# Tuning a nanobody against a Methanobrevibacter DUF1284 protein

The target is a DUF1284 domain-containing protein from the archaeon Methanobrevibacter. The site combines a helical face with neighbouring loops, one of them rich in cysteine.

Target sequence: MKIKLRGHHLLCLQGFQGYGYNDSFVKNMTYINNLRKSENTTITITNKADDICRCCPNLKNDLCGNEKQNAEIIKMDNEILSKIDNSKEYDALKLFNETKHIFNSKNSVKDICEDCCWHEKCLFYKNLK

Starting nanobody: QVQLVESGGGLVQAGGSLRLSCTASGRTISTYNVAWFRQAPGKERDRVSAIIPSGDSTWYHDSVKGRFTISRDNAKNTVYLQMNSLKPEDTAVYYCAAGEFQAPFRETFFDYWGQGTQVTVSS

Predicted complex (target, then binder):
């Protein structure tokens, strides 16, 4: 299986507990969260709308929110992607293990997760030192 | 389209408590993120606390964690900030803000703002 993930979703999937915008979003994110744990899944990274965004109610004209809001989200994606190996495709298990090692403290995700609306429900953020 | 009105500010002694209210009119904010910001004289506006529509996730600036509690009553279209153990450093104009897009609690993601209410904490 081949899936497309934007930068901040590499972190958010690790904290996913079935909370989200609506049932359609949660079903899709659950499906992708299961695929990323498979040995036969490859990932293409992006800073644009990805396979999770496809079911997001905030997606409008390929943007996440308005233009100003979308630019903030892209900035978050680019910050994460700048720390990842510069590859075209990734093995899903290896990529998520790498991101877990790179983003291993609250300070390392400060500009990404500190003010996230989900951080009290997020297993990834709550488990960081 | 959405109007936010803060109330409950005032002058209080250090160690005291105040409860701020933010009431919306025009449209219900039950599906909105709501946040409190504050701006002290000569300083930039800063984040204080925020709450998602369900109330199940909240956020607090480290400087207020343990002292301030945000809550919401969607039936009354109102969000509250309970401020306990107040310090002179908490003196500021407090603003309520609301945004439909559930994203980071940053100013960019809040489309509607109240006029602010003054909180003054004397030593």
């Amino acid at each position: 299986m081949k899936i497309k993930l934007r930068g901040h979703h590499l972190l958010c999937l690790q904290g996913f507990q079935g909370y989200g915008y609506n049932d359609s979003f949660v079903k899709n994110m659950t499906y992708i969260n299961n695929l990323r744990k498979s040995e036969n899944t490859t990932i293409t990274i992006t800073n644009k709308a990805d396979d999770i965004c496809r079911c997001c109610p905030n997606l409008k004209n390929d943007l996440c929110g308005n233009e100003k809001q979308n630019a903030e989200i892209i900035k978050m994606d680019n910050e994460i992607l700048s720390k990842i190996d510069n590859s075209k495709e990734y093995d899903a298990l290896k990529l998520f293990n790498e991101t877990k090692h790179i983003f291993n403290s609250k300070n390392s995700v400060k500009d990404i997760c500190e003010d996230c609306c989900w951080h009290e429900k997020c297993l990834f953020y709550k488990n960081l030192k | 389209q959405v109007q936010l009105v803060e109330s409950g500010g005032g002058l209080v002694q250090a160690g005291g408590s105040l409860r701020l209210s933010c009431t919306a009119s025009g449209r219900t904010i039950s599906t909105y993120n709501v946040a409190w910001f504050r701006q002290a004289p000569g300083k930039e506006r800063d984040r204080v606390s925020a709450i998602i529509p369900s109330g199940d996730s909240t956020w607090y600036h480290d400087s207020v964690k343990g002292r301030f509690t945000i809550s919401r009553d969607n039936a009354k279209n109102t969000v509250y900030l309970q401020m306990n153990s107040l310090k002179p450093e908490d003196t500021a104009v407090y603003y309520c803000a609301a945004g439909e897009f559930q994203a980071p609690f940053r100013e960019t993601f809040f489309d509607y703002w109240g006029q602010g209410t003054q909180v003054t904490v004397s030593s």

Nothing here is measured: the structures and all effects on binding are computed predictions. Numbering is sequential along each chain and follows no antibody scheme.

In the starting design, CDR3 reaches from target Gln69, Glu72 and Ile73 on the helix to Asp115 in the cysteine-rich loop, while CDR2 lies against target Cys117 and Trp118. Every substitution is in the binder, and each variant is built on and compared with the running best, initially this design.

## Phe101Ala + Phe109Ser

The predicted outcome of Phe101Ala + Phe109Ser in CDR3 is a large loss of binding. Phe101 had rested on target Asn58 and Cys64, and Phe109 on Gln69, Glu72 and Ile73. Without both rings the nanobody cannot be placed reliably, presumably because too much packing is gone.

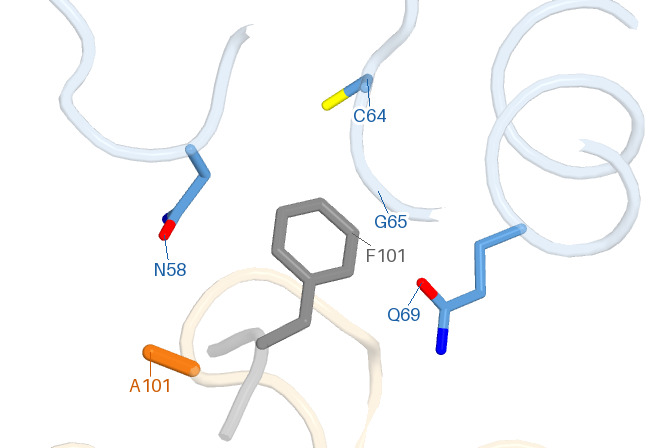
Phe101Ala, with the old side chain gray, the new one orange, and target Asn58, Cys64, Gly65 and Gln69 blue. Only one of the repeated predictions is pictured each time, with dashes for its possible hydrogen bonds; a bond that most other predictions lack is treated as absent in the text.

## Thr58Asn

The modelled interaction between the target and the Thr58Asn variant is essentially unaffected. This CDR2 threonine only grazes target His119 and Glu120, and asparagine merely brushes Glu120, so little seems to be at stake. The starting design stays.

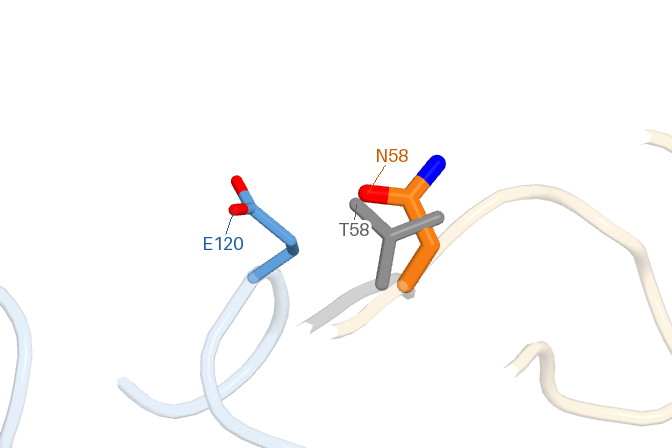
Thr58Asn beside target Glu120.

## Ala103Phe

A CDR3 substitution, Ala103Phe, strengthens predicted binding. Alanine scarcely reaches target Cys117, whereas phenylalanine settles against Met76, Ile112 and Cys116. The ring probably fills a hydrophobic space between helix and loop that a methyl group leaves empty. This variant becomes the running best.

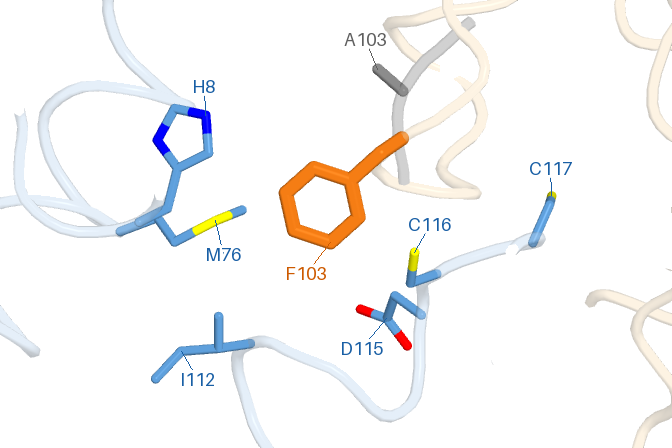
Ala103Phe among target His8, Met76, Ile112 and Cys116.

## Phe101Asn + Pro104Arg

The computed result of Phe101Asn + Pro104Arg is a gain in binding, and both are carried forward. Asn101 keeps much of the ring's packing and adds hydrogen bonds to target Asn58, Gln69 and the Cys64 backbone. Arg104 trades proline's contact with target Met76 for a salt bridge to Asp115 and a hydrogen bond to the target's Asp111 backbone. Both suit their polar surroundings, and either could account for the gain.

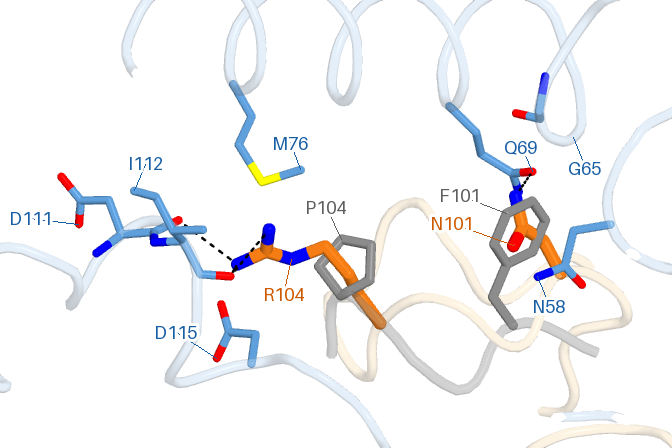
Phe101Asn + Pro104Arg with target Asn58, Cys64, Gln69, Asp111 and Asp115.

## Phe105Arg

The interaction with the Phe105Arg variant is predicted to suffer. This CDR3 position keeps its backbone hydrogen bond to target Asp115 and adds bonds to His119 and the Glu114 and Cys116 backbones. However, the ring's contact with target Cys117 goes, as do several CDR2 contacts. The new bonds apparently fail to compensate, and Phe105 stays.

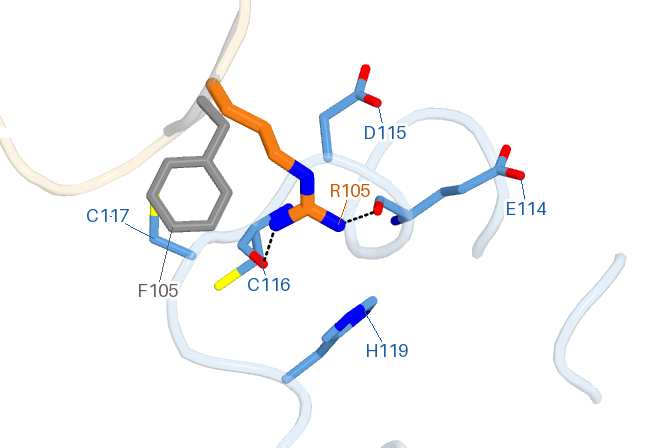
Phe105Arg against target Glu114, Asp115, Cys116, Cys117 and His119.

## Asn101Ser

A shorter polar side chain, from Asn101Ser, leaves expected binding about as it is. Serine gives up asparagine's hydrogen bonds and only skims target Asn58, which suggests those bonds are worth less than they look. The running best keeps Asn101.

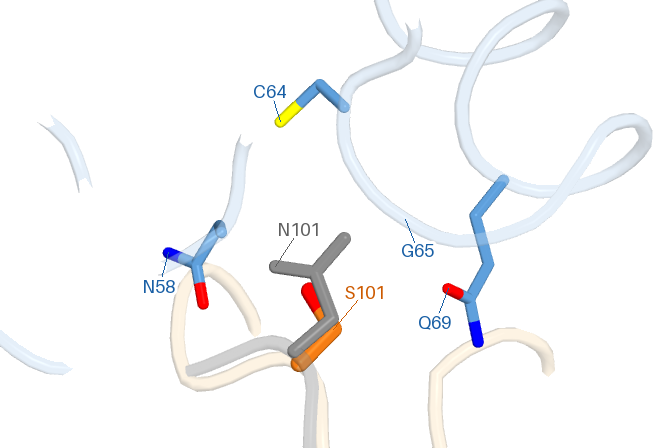
Asn101Ser near target Asn58, Cys64, Gly65 and Gln69.

## Thr108Ser

The outcome of Thr108Ser in CDR3 is no real change in predicted binding. Both residues hydrogen-bond to target Glu72 and, through the backbone, to Gln69. The methyl group looks dispensable, but the substitution is not adopted here.

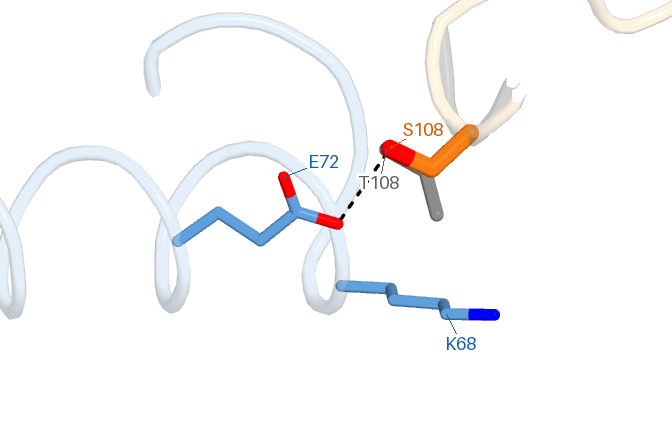
Thr108Ser beside target Lys68 and Glu72.

## Asn33Phe + Arg104Ala + Phe105Lys

The modelled interaction suffers in the Asn33Phe + Arg104Ala + Phe105Lys variant, which is set aside. In CDR1, Phe33 gains packing against target Tyr21, Cys117 and Trp118. Meanwhile Ala104 loses the salt bridge to target Asp115, and Lys105 loses both the backbone bond to it and the Cys117 contact. The CDR3 losses may dominate, though the three effects cannot be separated.

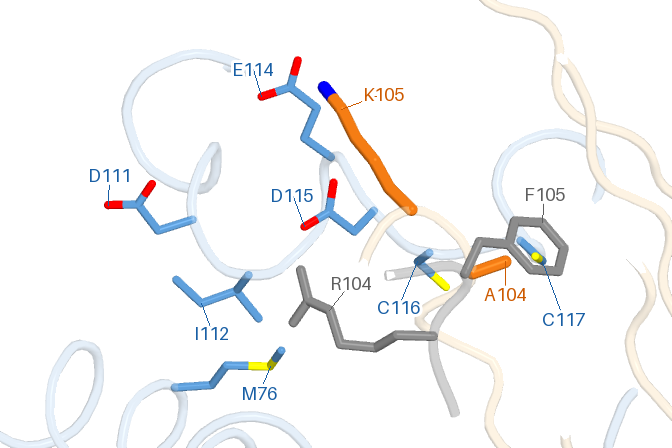
Arg104Ala + Phe105Lys with target Asp111, Asp115 and Cys117.

## Glu100Tyr + Thr108Tyr

Two CDR3 tyrosines, Glu100Tyr + Thr108Tyr, greatly weaken predicted binding. Position 100 loses its salt bridge to target Lys60, and position 108 now leans on target Glu72 without hydrogen-bonding to it. Each swaps a matched polar contact for bulk, a plausible cause, and neither is kept.

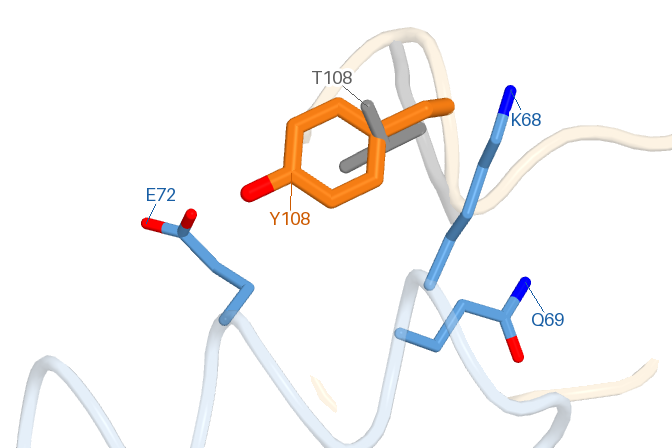
Thr108Tyr against target Lys68, Gln69 and Glu72.

## Phe109Asp

The expected outcome of Phe109Asp is a large loss of binding. Aspartate hydrogen-bonds to target Gln69, but abandons the ring's packing on Gln69 and Ile73 and puts a negative charge near target Glu72. Lost burial and repulsion probably both count. Phe109 stays.

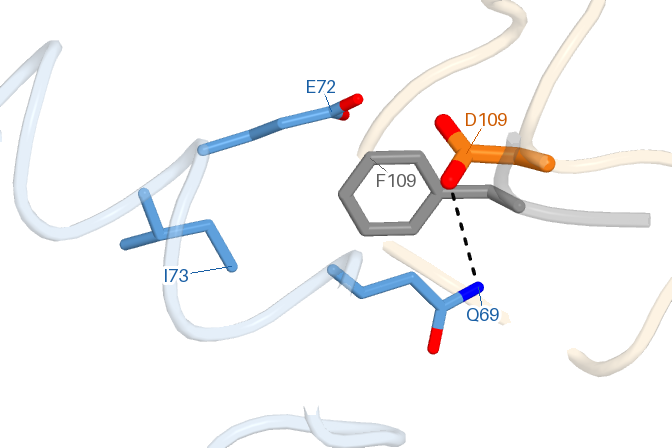
Phe109Asp facing target Gln69, Glu72 and Ile73.

## Ser57Ile

The computed interaction between the target and the Ser57Ile variant benefits. This CDR2 position gives up a hydrogen bond to the target's Cys117 backbone and instead nestles against Cys117, Trp118 and Lys121. Covering this partly nonpolar surface seems worth more than the bond. Ile57 joins the running best.

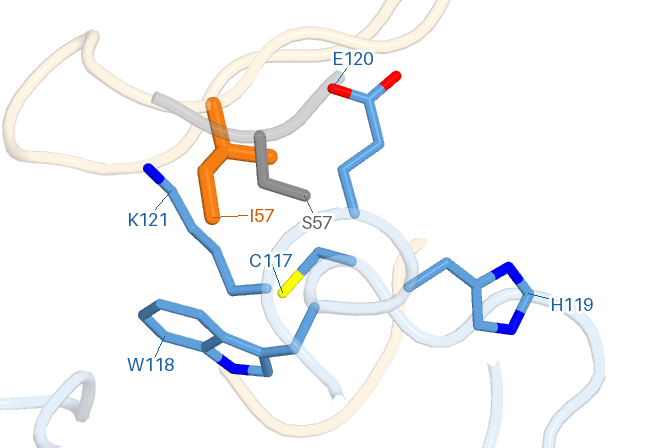
Ser57Ile with target Cys117, Trp118 and Lys121.

## Thr108Trp

A bulky substitution, Thr108Trp, sharply weakens predicted binding and is dropped. Tryptophan still lies against target Lys68 and Glu72 but loses the hydrogen bond to Glu72. Binder Glu100 also loses its salt bridge and Asn101 its bond to target Cys64, suggesting that the indole displaces CDR3.

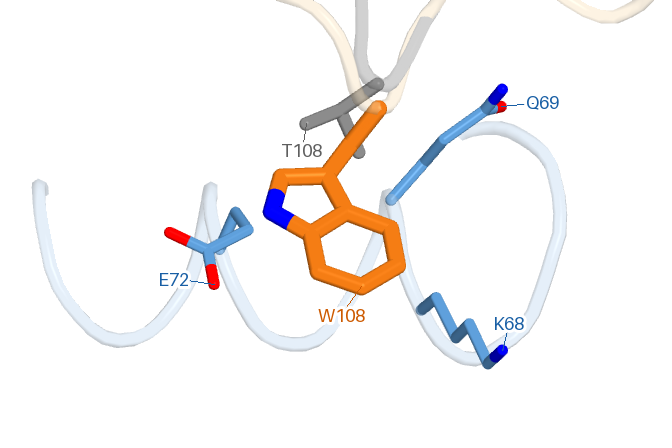
Thr108Trp beside target Lys68, Gln69 and Glu72.

## Tyr32Phe + Arg104Asn + Thr108Ser

The predicted outcome of Tyr32Phe + Arg104Asn + Thr108Ser is a gain in binding, and all three are carried forward. Position 32 in CDR1 has no stable target contact before or after. Asn104 stays against target Asp115 but drops the bonds arginine was by now making to the Ile112 and Glu114 backbones. Ser108 keeps threonine's hydrogen bonds with less packing. Binder Arg106 gains a bond to the target's Asp111 backbone, but the contacts do not clearly explain the improvement.

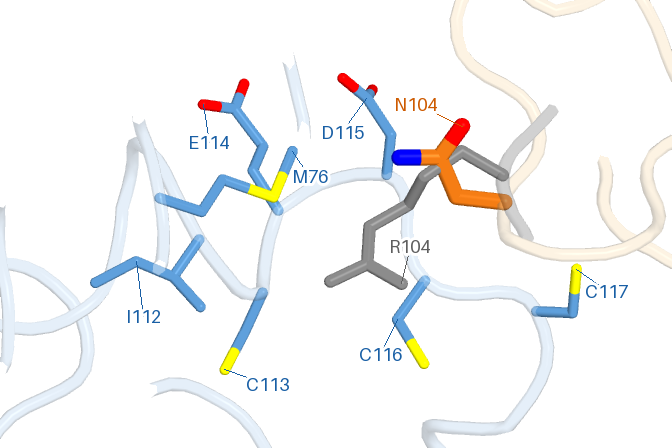
Arg104Asn near target Ile112, Glu114, Asp115 and Cys116.

## Ile52Leu + Ile57Leu + Phe109Val

The interaction with the Ile52Leu + Ile57Leu + Phe109Val variant is predicted to suffer badly. The CDR2 isoleucines had covered target Cys117 and Trp118, and Phe109 the helix. No trustworthy complex emerges, and the variant is discarded. All three replacements are hydrophobic, so shape or size probably matters at one position at least.

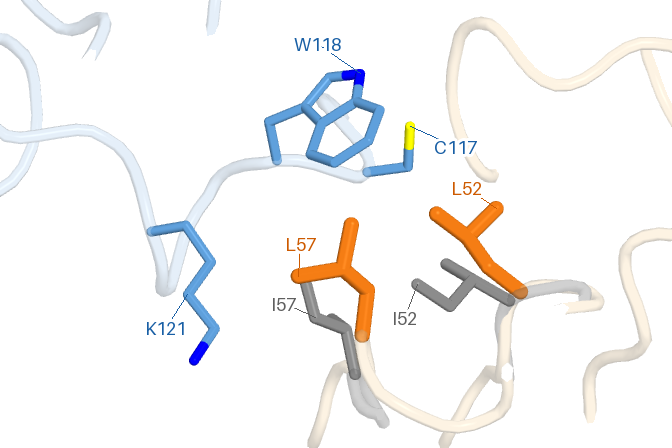
Ile52Leu + Ile57Leu with target Cys117, Trp118 and Lys121.

## Asn33Met

A CDR1 substitution, Asn33Met, greatly weakens modelled binding. Either side chain only grazes target Cys117. Binder Ile52 loses its packing on that cysteine and Phe109 its contact with target Glu72, but other contacts appear, leaving the size of the loss unexplained. Asn33 stays.

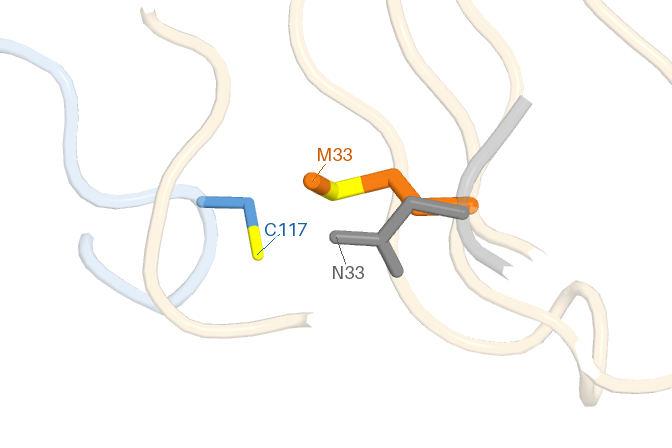
Asn33Met beside target Cys117.

## Phe103Trp + Phe109Arg + Asp111Gly

The computed result of Phe103Trp + Phe109Arg + Asp111Gly is a large loss of binding. In the running best, Phe103 sits against target His8, Ile73 and Met76, Phe109 covers the helix, and the binder's Asp111 hydrogen-bonds to target Asn66 and Gln69. The variant has no reliable placement, so blame cannot be assigned, and none of the three is kept.

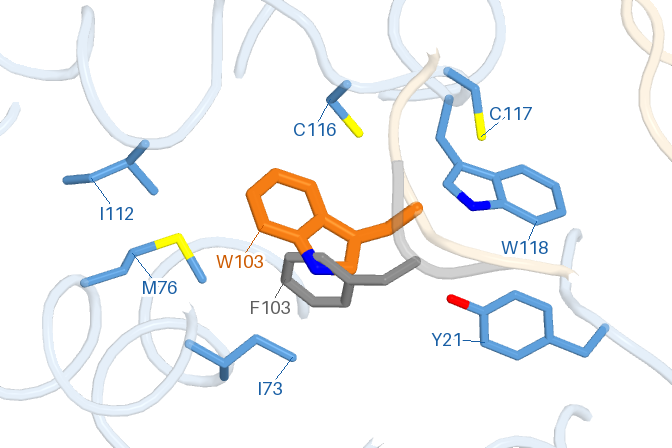
Phe103Trp among target Tyr21, Ile73, Met76 and Trp118.

## Ile57Ser + Phe103Gly

The predicted interaction suffers heavily in the Ile57Ser + Phe103Gly variant. Ser57 recovers its bond to the target's Cys117 backbone but leaves Trp118, while glycine has no side chain to offer target His8, Ile73 and Met76. The loss fits the separate gains from Ile57 and Phe103, and both stay.

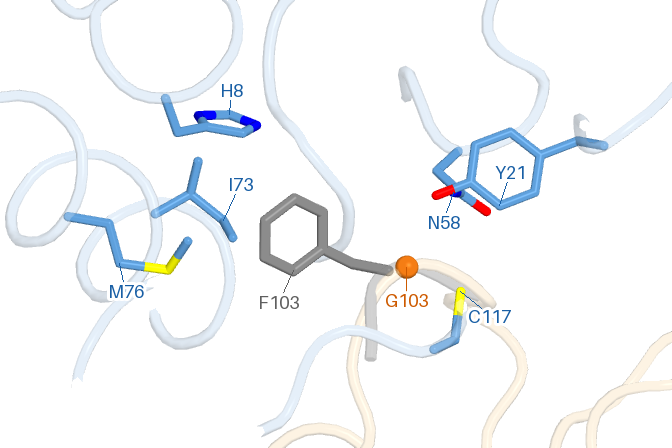
Phe103Gly with target His8, Ile73 and Met76.

## Asn33Lys + Arg106Lys + Asp111Glu

A triple substitution, Asn33Lys + Arg106Lys + Asp111Glu, weakens expected binding and is not kept. Lys33 hardly reaches the target. Lys106 loses arginine's salt bridges to target Glu72 and Asp115, and binder Glu111 holds target Gln69 but loses Asn66. Preserving charge apparently does not preserve geometry, though no single substitution is isolated.

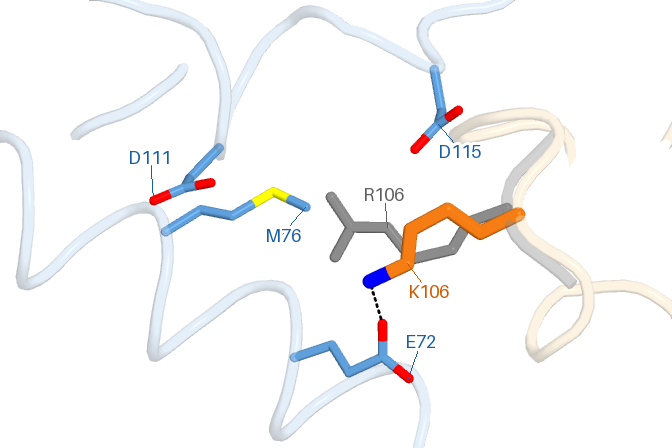
Arg106Lys near target Glu72, Met76, Asp111 and Asp115.

## The final design

The best design overall carries Tyr32Phe + Ser57Ile + Phe101Asn + Ala103Phe + Pro104Asn + Thr108Ser. It is predicted to bind far better than the start, with a confidently modelled interface.

Final sequence: QVQLVESGGGLVQAGGSLRLSCTASGRTISTFNVAWFRQAPGKERDRVSAIIPSGDITWYHDSVKGRFTISRDNAKNTVYLQMNSLKPEDTAVYYCAAGENQFNFRESFFDYWGQGTQVTVSS

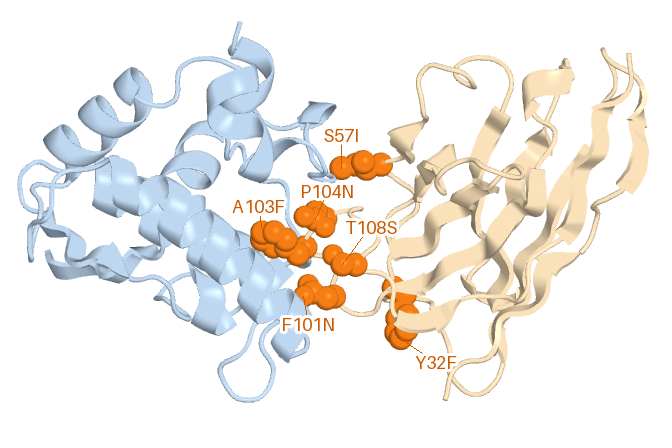
The final complex, with the target pale blue, the binder pale orange and side chains that differ from the start as orange spheres.

## What this target wants

The predictions favor fitted hydrophobic side chains at three binder positions: phenylalanine at 103 against target His8, Ile73 and Met76, phenylalanine at 109 on the helix, and isoleucine at 57 against target Trp118. A single substitution supports each. At 105, phenylalanine on target Cys117 is preferred to arginine, despite the latter's extra hydrogen bonds.

Around these, the favored design keeps binder Arg106 bridging target Glu72 and Asp115, Glu100 paired with target Lys60, and binder Asp111 bonded to target Asn66 and Gln69, although these positions are changed only in combinations. Position 108 does best with a small hydroxyl residue, serine or threonine, facing target Glu72. There is latitude at 101, where asparagine and serine fare alike, and 104 need not be charged.

The predictions argue against large aromatics at 108, against replacing Phe109, whether with an acid or as part of a larger change, and probably against enlarging Asn33, where only methionine is tried alone.